# Substitutions in a nanobody designed against a LysR-type helix-turn-helix domain

The binder covered a mostly helical surface, bordered by a short stretch of strand, where charged side chains mingled with nonpolar ones. This surface belonged to an HTH lysR-type domain-containing protein from Actinomycetes, and the binder was a 112-residue nanobody (VHH). All structures and binding effects described here were computed rather than measured, and may be mistaken.

Target sequence: MSLTALRVFRAVAEQGTFTTAAASLGYTQSAVSRQIAAIERVAGAELLERRRDGVRLTAAGRVVMRCAAVVLDEIDATARELSGLPGEAGTVRLG

Starting binder sequence: EVQLVESGGGLVQAGGSLRLSCVASGITSPIGSIAWYRQPPGNERDWVATISRRRTRYADSVKGRFTVSRDNAKNTLYLQMNSLEPEDTATYYCWDIWNDIWGQGTLVTVSS

This is the structural model for those sequences.
């Protein structure tokens, strides 16, 4: 299960359609579809249910969303902290 | 054992403001996220905003107009809605993502 797959999954769940999620992430719809398939394969269950107006989370999808919410929030916060370091983002010299 | 109760909905004129409350009975997870969703009449629930330990995220359609805040002493999450438009008409729900608990919803109607 990759961070990319978790990000795509959260975006699809929040945006409500594969099309809007793809646009928001700068991905193609086929790339979004592949990432959803990958995370559903790892989960062993469908995480999204197709509806006339888009998609909604299944019960399994809500379980994965719980994980995605925590993991992605921490990773994004770390990335923001690194971007705020003057002149040496991602590299620290101790001594 | 966590229960969420939304309140503060009502009828408001376009351009007006409204503050919704989501009161938790029980202890929400300090690591978890709580989200606001809304369901326009005849449509699916749409994501509005999420508050977590680290930050708040907003749907593009409400960015700059809606603000989420938390009062931990009262176990209450607020949604301040400004510059309301008729398209904001919906039933608003809070969702405790960690516990997978939804509130019953509070109706907001924005008239022109």
């Amino acid at each position: 299960m990759s961070l990319t797959a978790l990000r795509v999954f959260r975006a699809v769940a929040e945006q409500g359609t594969f099309t809007t999620a793809a646009a928001s992430l700068g991905y193609t719809q086929s790339a979004v579809s592949r990432q959803i398939a990958a995370i559903e394969r790892v989960a062993g269950a469908e995480l999204l249910e197709r509806r006339r107006d888009g998609v909604r989370l299944t019960a399994a999808g809500r379980v994965v969303m719980r994980c995605a919410a925590v993991v992605l929030d921490e990773i994004d916060a770390t990335a923001r902290e690194l971007s705020g370091l003057p002149g040496e983002a991602g590299t620290v010299r101790l001594g | 054992e966590v229960q969420l109760v939304e309140s503060g909905g009502g009828l408001v004129q376009a351009g007006g403001s409204l503050r919704l409350s989501c009161v938790a009975s029980g202890i929400t997870s300090p690591i978890g996220s709580i989200a606001w969703y809304r369901q326009p009449p005849g449509n699916e629930r749409d994501w509005v905003a999420t508050i977590s330990r680290r930050r708040t995220r907003y749907a593009d359609s409400v960015k700059g107009r809606f603000t989420v805040s938390r009062d931990n002493a009262k176990n209450t999450l607020y949604l301040q809605m400004n510059s309301l438009e008729p398209e904001d008409t919906a039933t608003y729900y809070c969702w405790d993502i960690w516990n997978d608990i939804w509130g019953q919803g509070t109706l907001v109607t924005v008239s022109s």

Residues were numbered sequentially along each chain, not by an antibody scheme. In the starting model, the binder's CDR2 loop faced target D73, E74 and D76, its CDR3 loop lay against target L57, R62, M65, R66 and V70, and its framework W47 rested on target E14. Each design was made from, and compared with, the parent sequence, meaning the best one up to that point.

## 1. S33Y/W98L

Benchmarked against the parent sequence, S33Y/W98L ranked higher for predicted binding. In CDR1, S33 had only grazed target A69, whereas Y33 hydrogen-bonded to E14 and packed against E14, M65 and A69. In CDR3, W98 had rested on target R66 and V70, and L98 lay on M65 and R66.

The binder also shifted. Its Y37, W47 and T50 gained contacts around target E14 and Q15, while its E44 lost a salt bridge to target R51 and its W95 left L57. Tyrosine plausibly suited this mixed patch by offering both a ring and a hydroxyl, but neither substitution was tested alone. Both were carried forward.

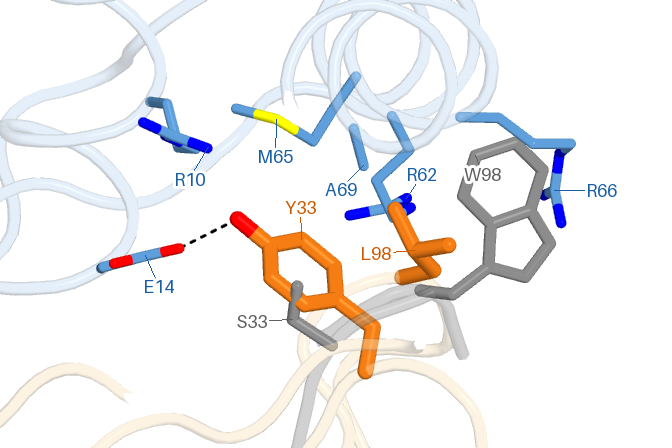
S33Y/W98L near target E14, M65, R66 and A69, with the old binder laid onto the new pose, old side chains in gray, new ones in orange and target residues in blue. Here and below, any dashes link polar atoms that lie close in one sampled model; some don't hold up in repeat predictions, and the text doesn't count them.

## 2. D100N

The D100N change was predicted to hurt binding. In the parent, CDR3 residue D100 formed a salt bridge with target R56. Asparagine, similar in size but uncharged, made only marginal contact with R56 and R62. Loss of the ion pair was the likely cost, and D100 was retained.

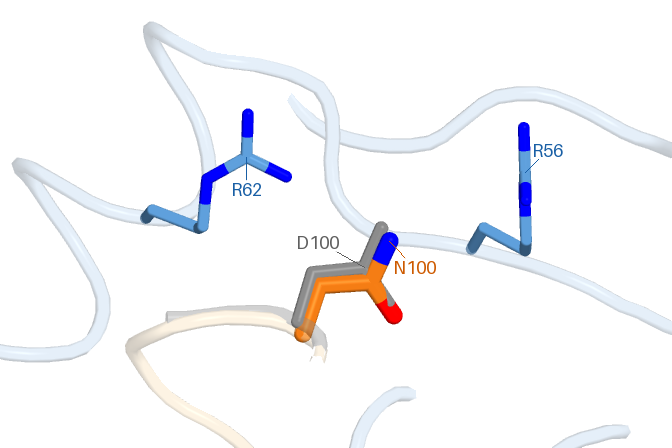
D100N beside target R56 and R62.

## 3. S52I

With S52I installed, the binder was modelled as far inferior to the parent. S52 in CDR2 had hydrogen-bonded to target D73, and the variant could not be placed reliably on the target. Isoleucine has no hydroxyl and adds branched, nonpolar bulk, probably a poor match for a nearby carboxylate.

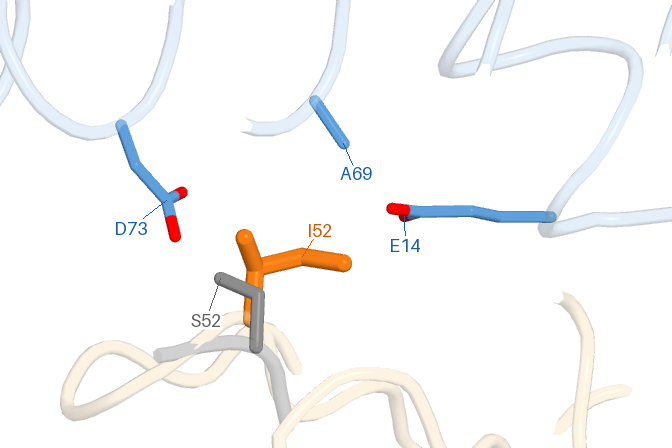
S52I laid onto the parent's pose, with target E14, A69 and D73.

## 4. R54H/D100R

Introducing R54H/D100R greatly decreased the predicted affinity, and no dependable binding pose emerged. In the parent, CDR2 residue R54 paired with target E74, packed along D73, E74 and A77, and made backbone hydrogen bonds with D73 and R80. Histidine is shorter and mostly neutral, while R100 put a positive charge where aspartate had paired with target R56. Either substitution could have been disruptive.

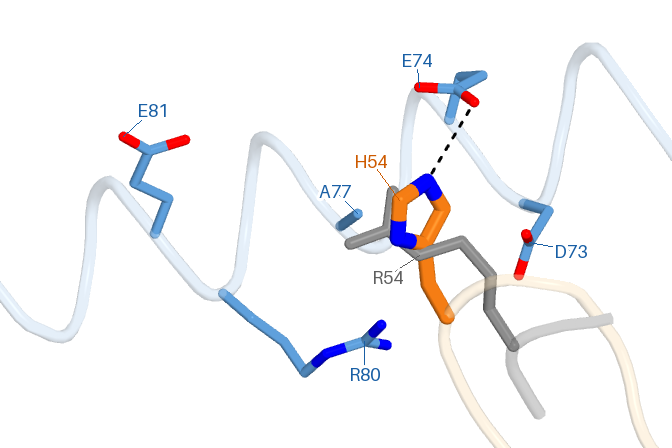
R54H, one of the two substitutions, with target D73, E74, A77 and R80.

## 5. R54H/I97W

R54H/I97W came out behind the parent sequence in the predictions. H54 lay against target D76, A77 and R80, without arginine's salt bridge to E74 or the backbone hydrogen bonds. In CDR3, I97 had only brushed target E14, L57 and R62, whereas W97 packed against R10, A13, E14, L57 and M65.

Binder Y33 exchanged its contacts with target E14 for a hydrogen bond to the M65 backbone, and binder S52 lost its bond to D73. The added packing apparently did not repay these polar losses, although the blame could not be divided between the substitutions.

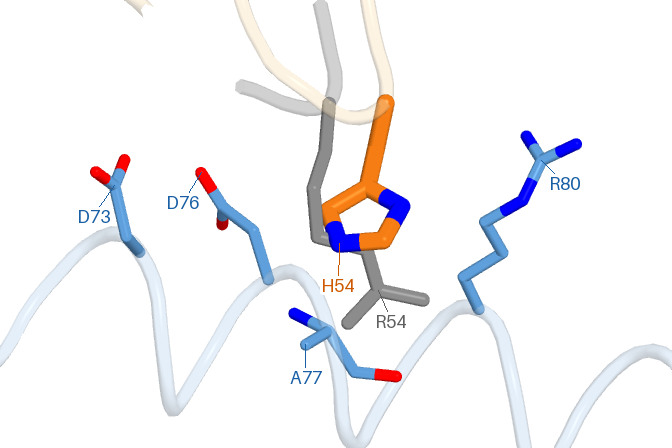
R54H near target D73, D76, A77 and R80, with the old binder laid onto the new pose.

## 6. Y33W

For variant Y33W, computed affinity fell sharply relative to the parent. Y33 had hydrogen-bonded to target E14 and packed against E14, M65 and A69, but the tryptophan variant had no well-defined pose. The larger ring lacks tyrosine's hydroxyl, which suggested that aromatic character alone was insufficient here.

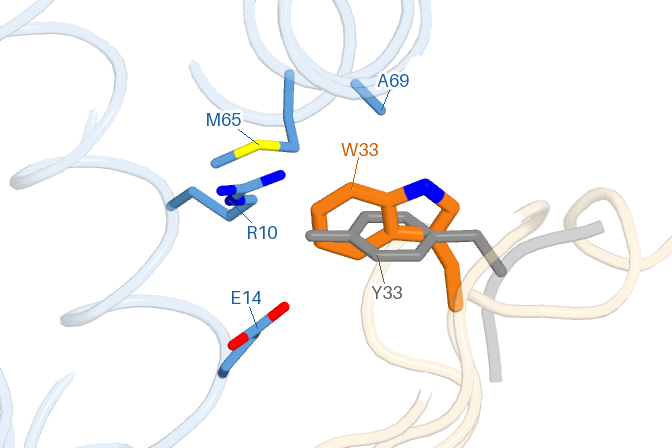
Y33W with target R10, E14, M65 and A69.

## 7. D100S

Compared with the parent sequence, D100S ranked far lower for predicted binding, and its placement on the target was uncertain. Serine is short and neutral, so it could not reproduce the salt bridge to target R56. Together with D100N, this suggested that polarity could not stand in for charge.

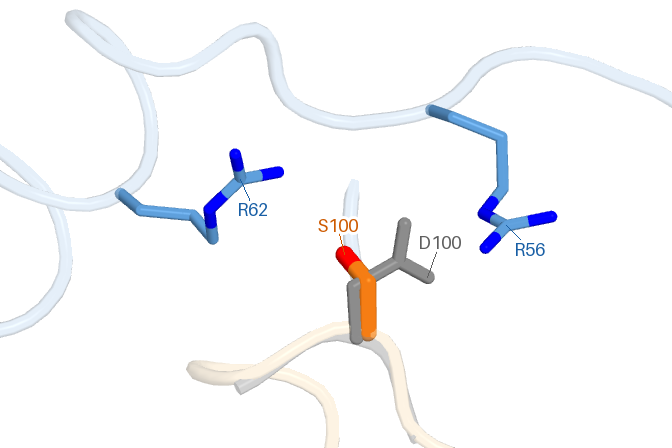
D100S laid onto the parent's pose, with target R56 and R62.

## 8. I97L

The I97L change weakened binding in the model. Leucine packed against target A13, E14 and L57, where isoleucine had made only glancing contacts. The contacts did not explain the decline, and the parent's I97 was kept.

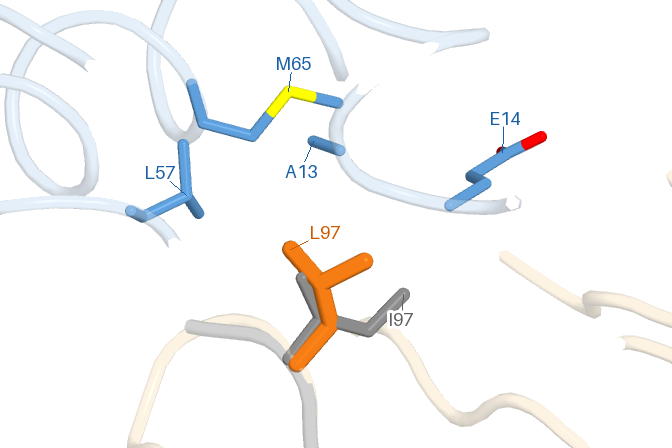
I97L with target A13, E14, L57 and M65.

## 9. T50P

With T50P in place, the binder was predicted to be much poorer. T50, at the start of CDR2, had packed against target E14, and no credible pose was found for the variant. Proline removes both the hydroxyl and the backbone NH, and may have distorted the strand leading into the loop.

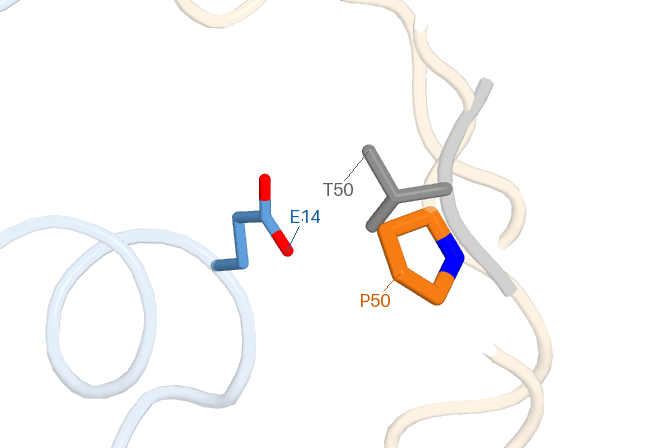
T50P laid onto the parent's pose, with target E14.

## 10. P30T/R53P

Introducing P30T/R53P lowered the computed affinity by a wide margin. Position 30 in CDR1 had no consistent target contact as either residue. In CDR2, R53 had made a backbone hydrogen bond with target D73 and a salt bridge with E74, whereas P53 scarcely reached D73. Proline cannot donate a backbone hydrogen bond, which may account for the decline, though an indirect effect of P30T was not excluded.

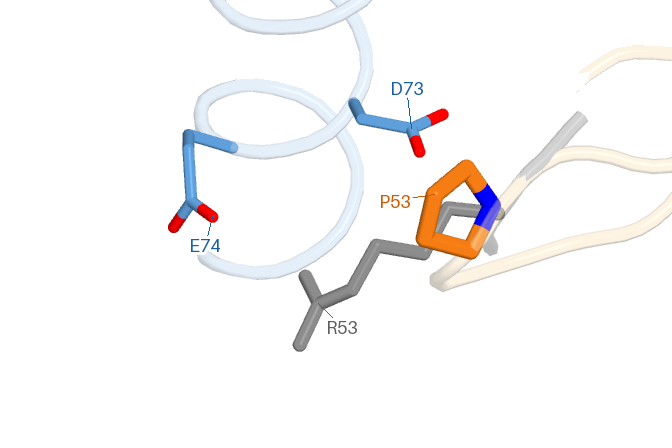
R53P, one of the two substitutions, with target D73 and E74.

## 11. T50N/I97W

In the calculations, T50N/I97W fell far behind the parent sequence and yielded no trustworthy pose. The substitutions replaced binder T50, which rested on target E14, and enlarged the lightly engaged I97. Both positions bordered E14, so the pair may have crowded that residue, but their separate effects were unresolved.

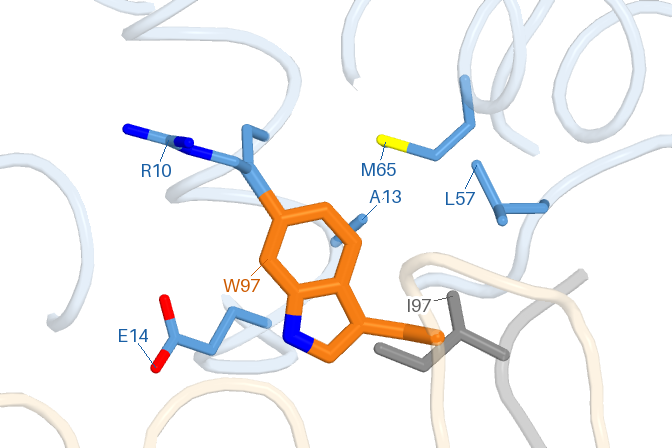
I97W, one of the two substitutions, with target R10, A13, E14, L57 and M65.

## 12. L98Q

Variant L98Q had a much lower predicted affinity than the parent. L98 had packed against target M65 and R66, and with glutamine the model did not settle on a pose. Methionine and the stem of arginine offer nonpolar surface, which a polar amide would be expected to cover less favorably.

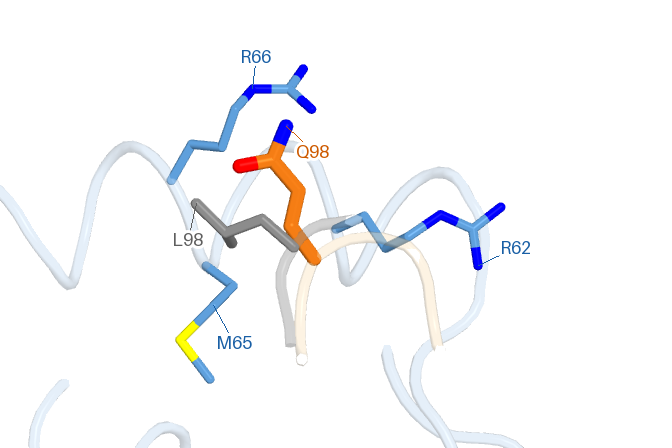
L98Q with target R62, M65 and R66.

## 13. D100E

Set against the parent sequence, D100E ranked far lower for computed binding. Glutamate kept the charge but gave up target R56, pairing with R62 and hydrogen-bonding to the L57 backbone instead. Binder Y33 also gained packing on target R10, and I97 on E14. These contacts did not readily explain so large a drop, although the result suggested that aspartate's length mattered alongside its charge.

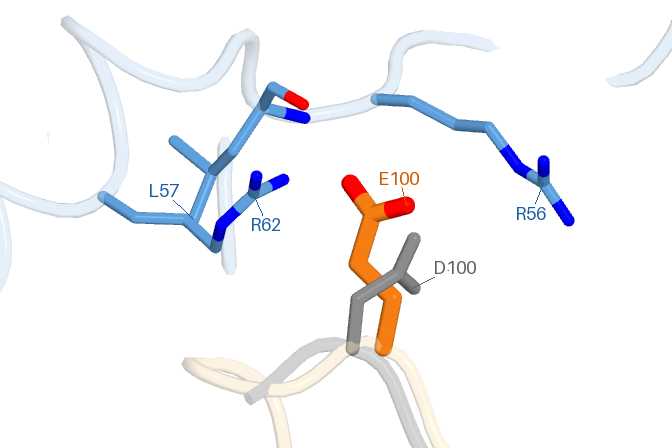
D100E with target R56, L57 and R62.

## 14. L98M

The L98M change was expected to impair binding. Methionine preserved leucine's packing on target M65 and R66, and added packing and a backbone hydrogen bond with R62. Elsewhere, binder D100 gained a salt bridge to target R51, but binder R45 came close to the like-charged target R56, and binder R54 lost its backbone bond to D73. Those changes, or methionine's greater flexibility, may have outweighed the gains.

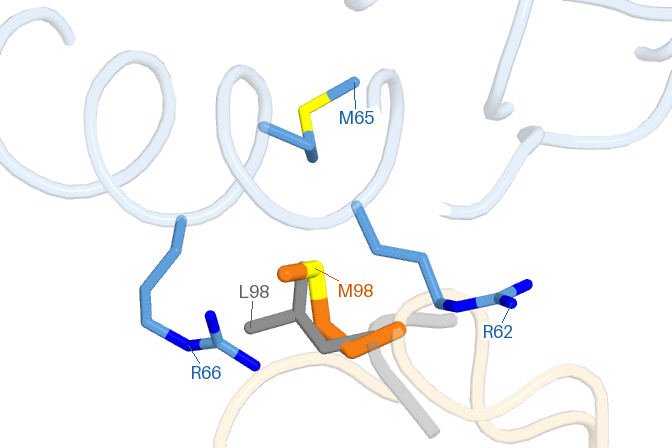
L98M with target R62, M65 and R66.

## 15. R53Y

With R53Y installed, the binder proved superior in the model. Tyrosine kept the backbone hydrogen bond with target D73 and gave up arginine's salt bridge to E74. That bridge was apparently dispensable, perhaps because binder R54 also paired with E74. No new contact accounted for the improvement. R53Y was carried into the parent sequence.

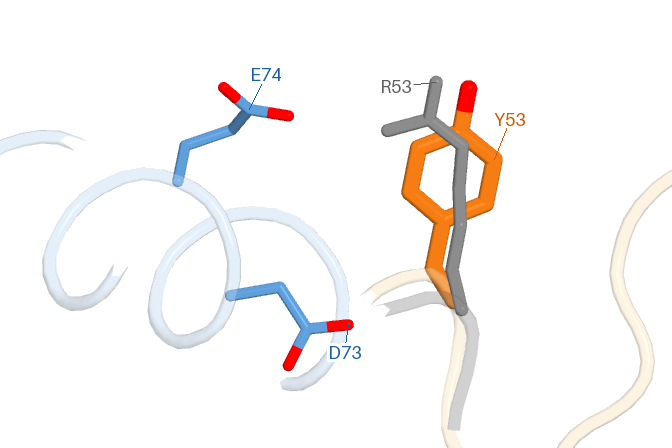
R53Y with target D73 and E74.

## 16. R55Q

Introducing R55Q increased the predicted affinity. In CDR2, R55 had packed on target D73 while lying near the positively charged R80. Glutamine hydrogen-bonded to and packed against both D73 and D76, and binder Y53 and R54 gained further contacts along the same helix. A neutral amide probably served these acidic residues without being repelled by R80. R55Q was carried forward.

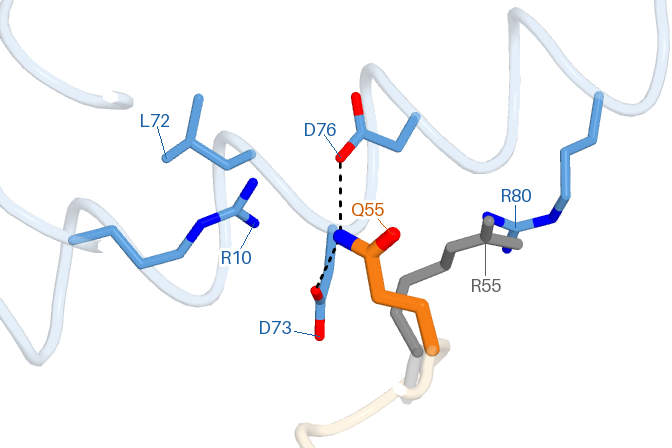
R55Q with target R10, L72, D73, D76 and R80.

## 17. Y33W

Tested on the updated parent sequence, Y33W came out far behind it in predicted binding. W33 packed against target R10, A13, E14 and M65, but lacked tyrosine's hydrogen bond to E14 and its contact with A69. Binder Y37 also lost a hydrogen bond to the target G16 backbone, and Y53 lost packing on A69 and V70. As in design 6, tyrosine's size and hydroxyl appeared to fit better.

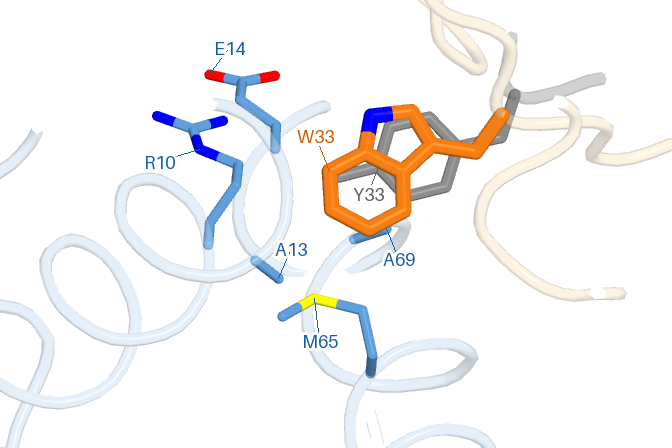
Y33W with target R10, A13, E14, M65 and A69.

## Final design and preferences of the target

The best sequence overall was design 16, carrying S33Y/R53Y/R55Q/W98L. It ranked far above the starting binder for predicted binding, and its interface was modelled with confidence.

Final binder sequence: EVQLVESGGGLVQAGGSLRLSCVASGITSPIGYIAWYRQPPGNERDWVATISYRQTRYADSVKGRFTVSRDNAKNTLYLQMNSLEPEDTATYYCWDILNDIWGQGTLVTVSS

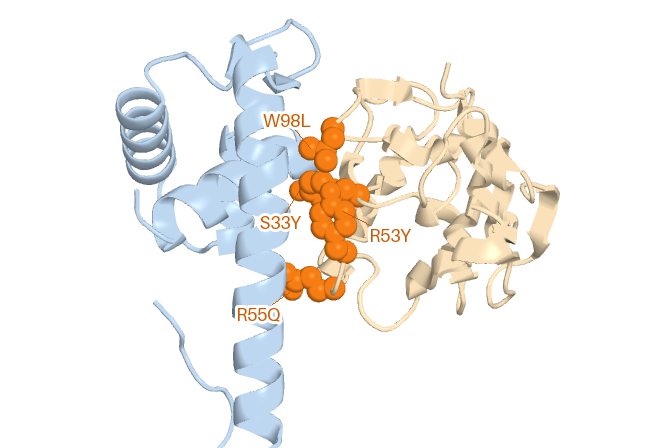
The whole final complex, with the target in pale blue, the binder in pale orange and the side chains that differ from the start as orange spheres.

The predictions favored a binder that surrounded target E14, with hydrogen bonds from Y33, Y37 and T50, packing from W47 and a salt bridge from R57. Along the helix bearing target D73, they favored a small hydroxyl at binder position 52, tyrosine with an intact backbone hydrogen bond at 53, and a neutral amide at 55. R54 paired with target E74, although its contribution was never isolated. In CDR3, they favored compact, nonpolar L98 against target M65 and R66, aspartate specifically at 100 opposite target R56, and isoleucine at 97 despite its light contact.

The predictions argued against tryptophan at binder position 33, proline at 50, nonpolar bulk at 52, a positive charge at 55, glutamine or methionine at 98, and a neutral or longer side chain at 100. Proline at 53 and tryptophan at 97 were also suspect, but appeared only alongside other substitutions. Additional contacts alone did not signal better predicted binding, particularly when they came at the expense of existing bonds to target E14, D73 or R56.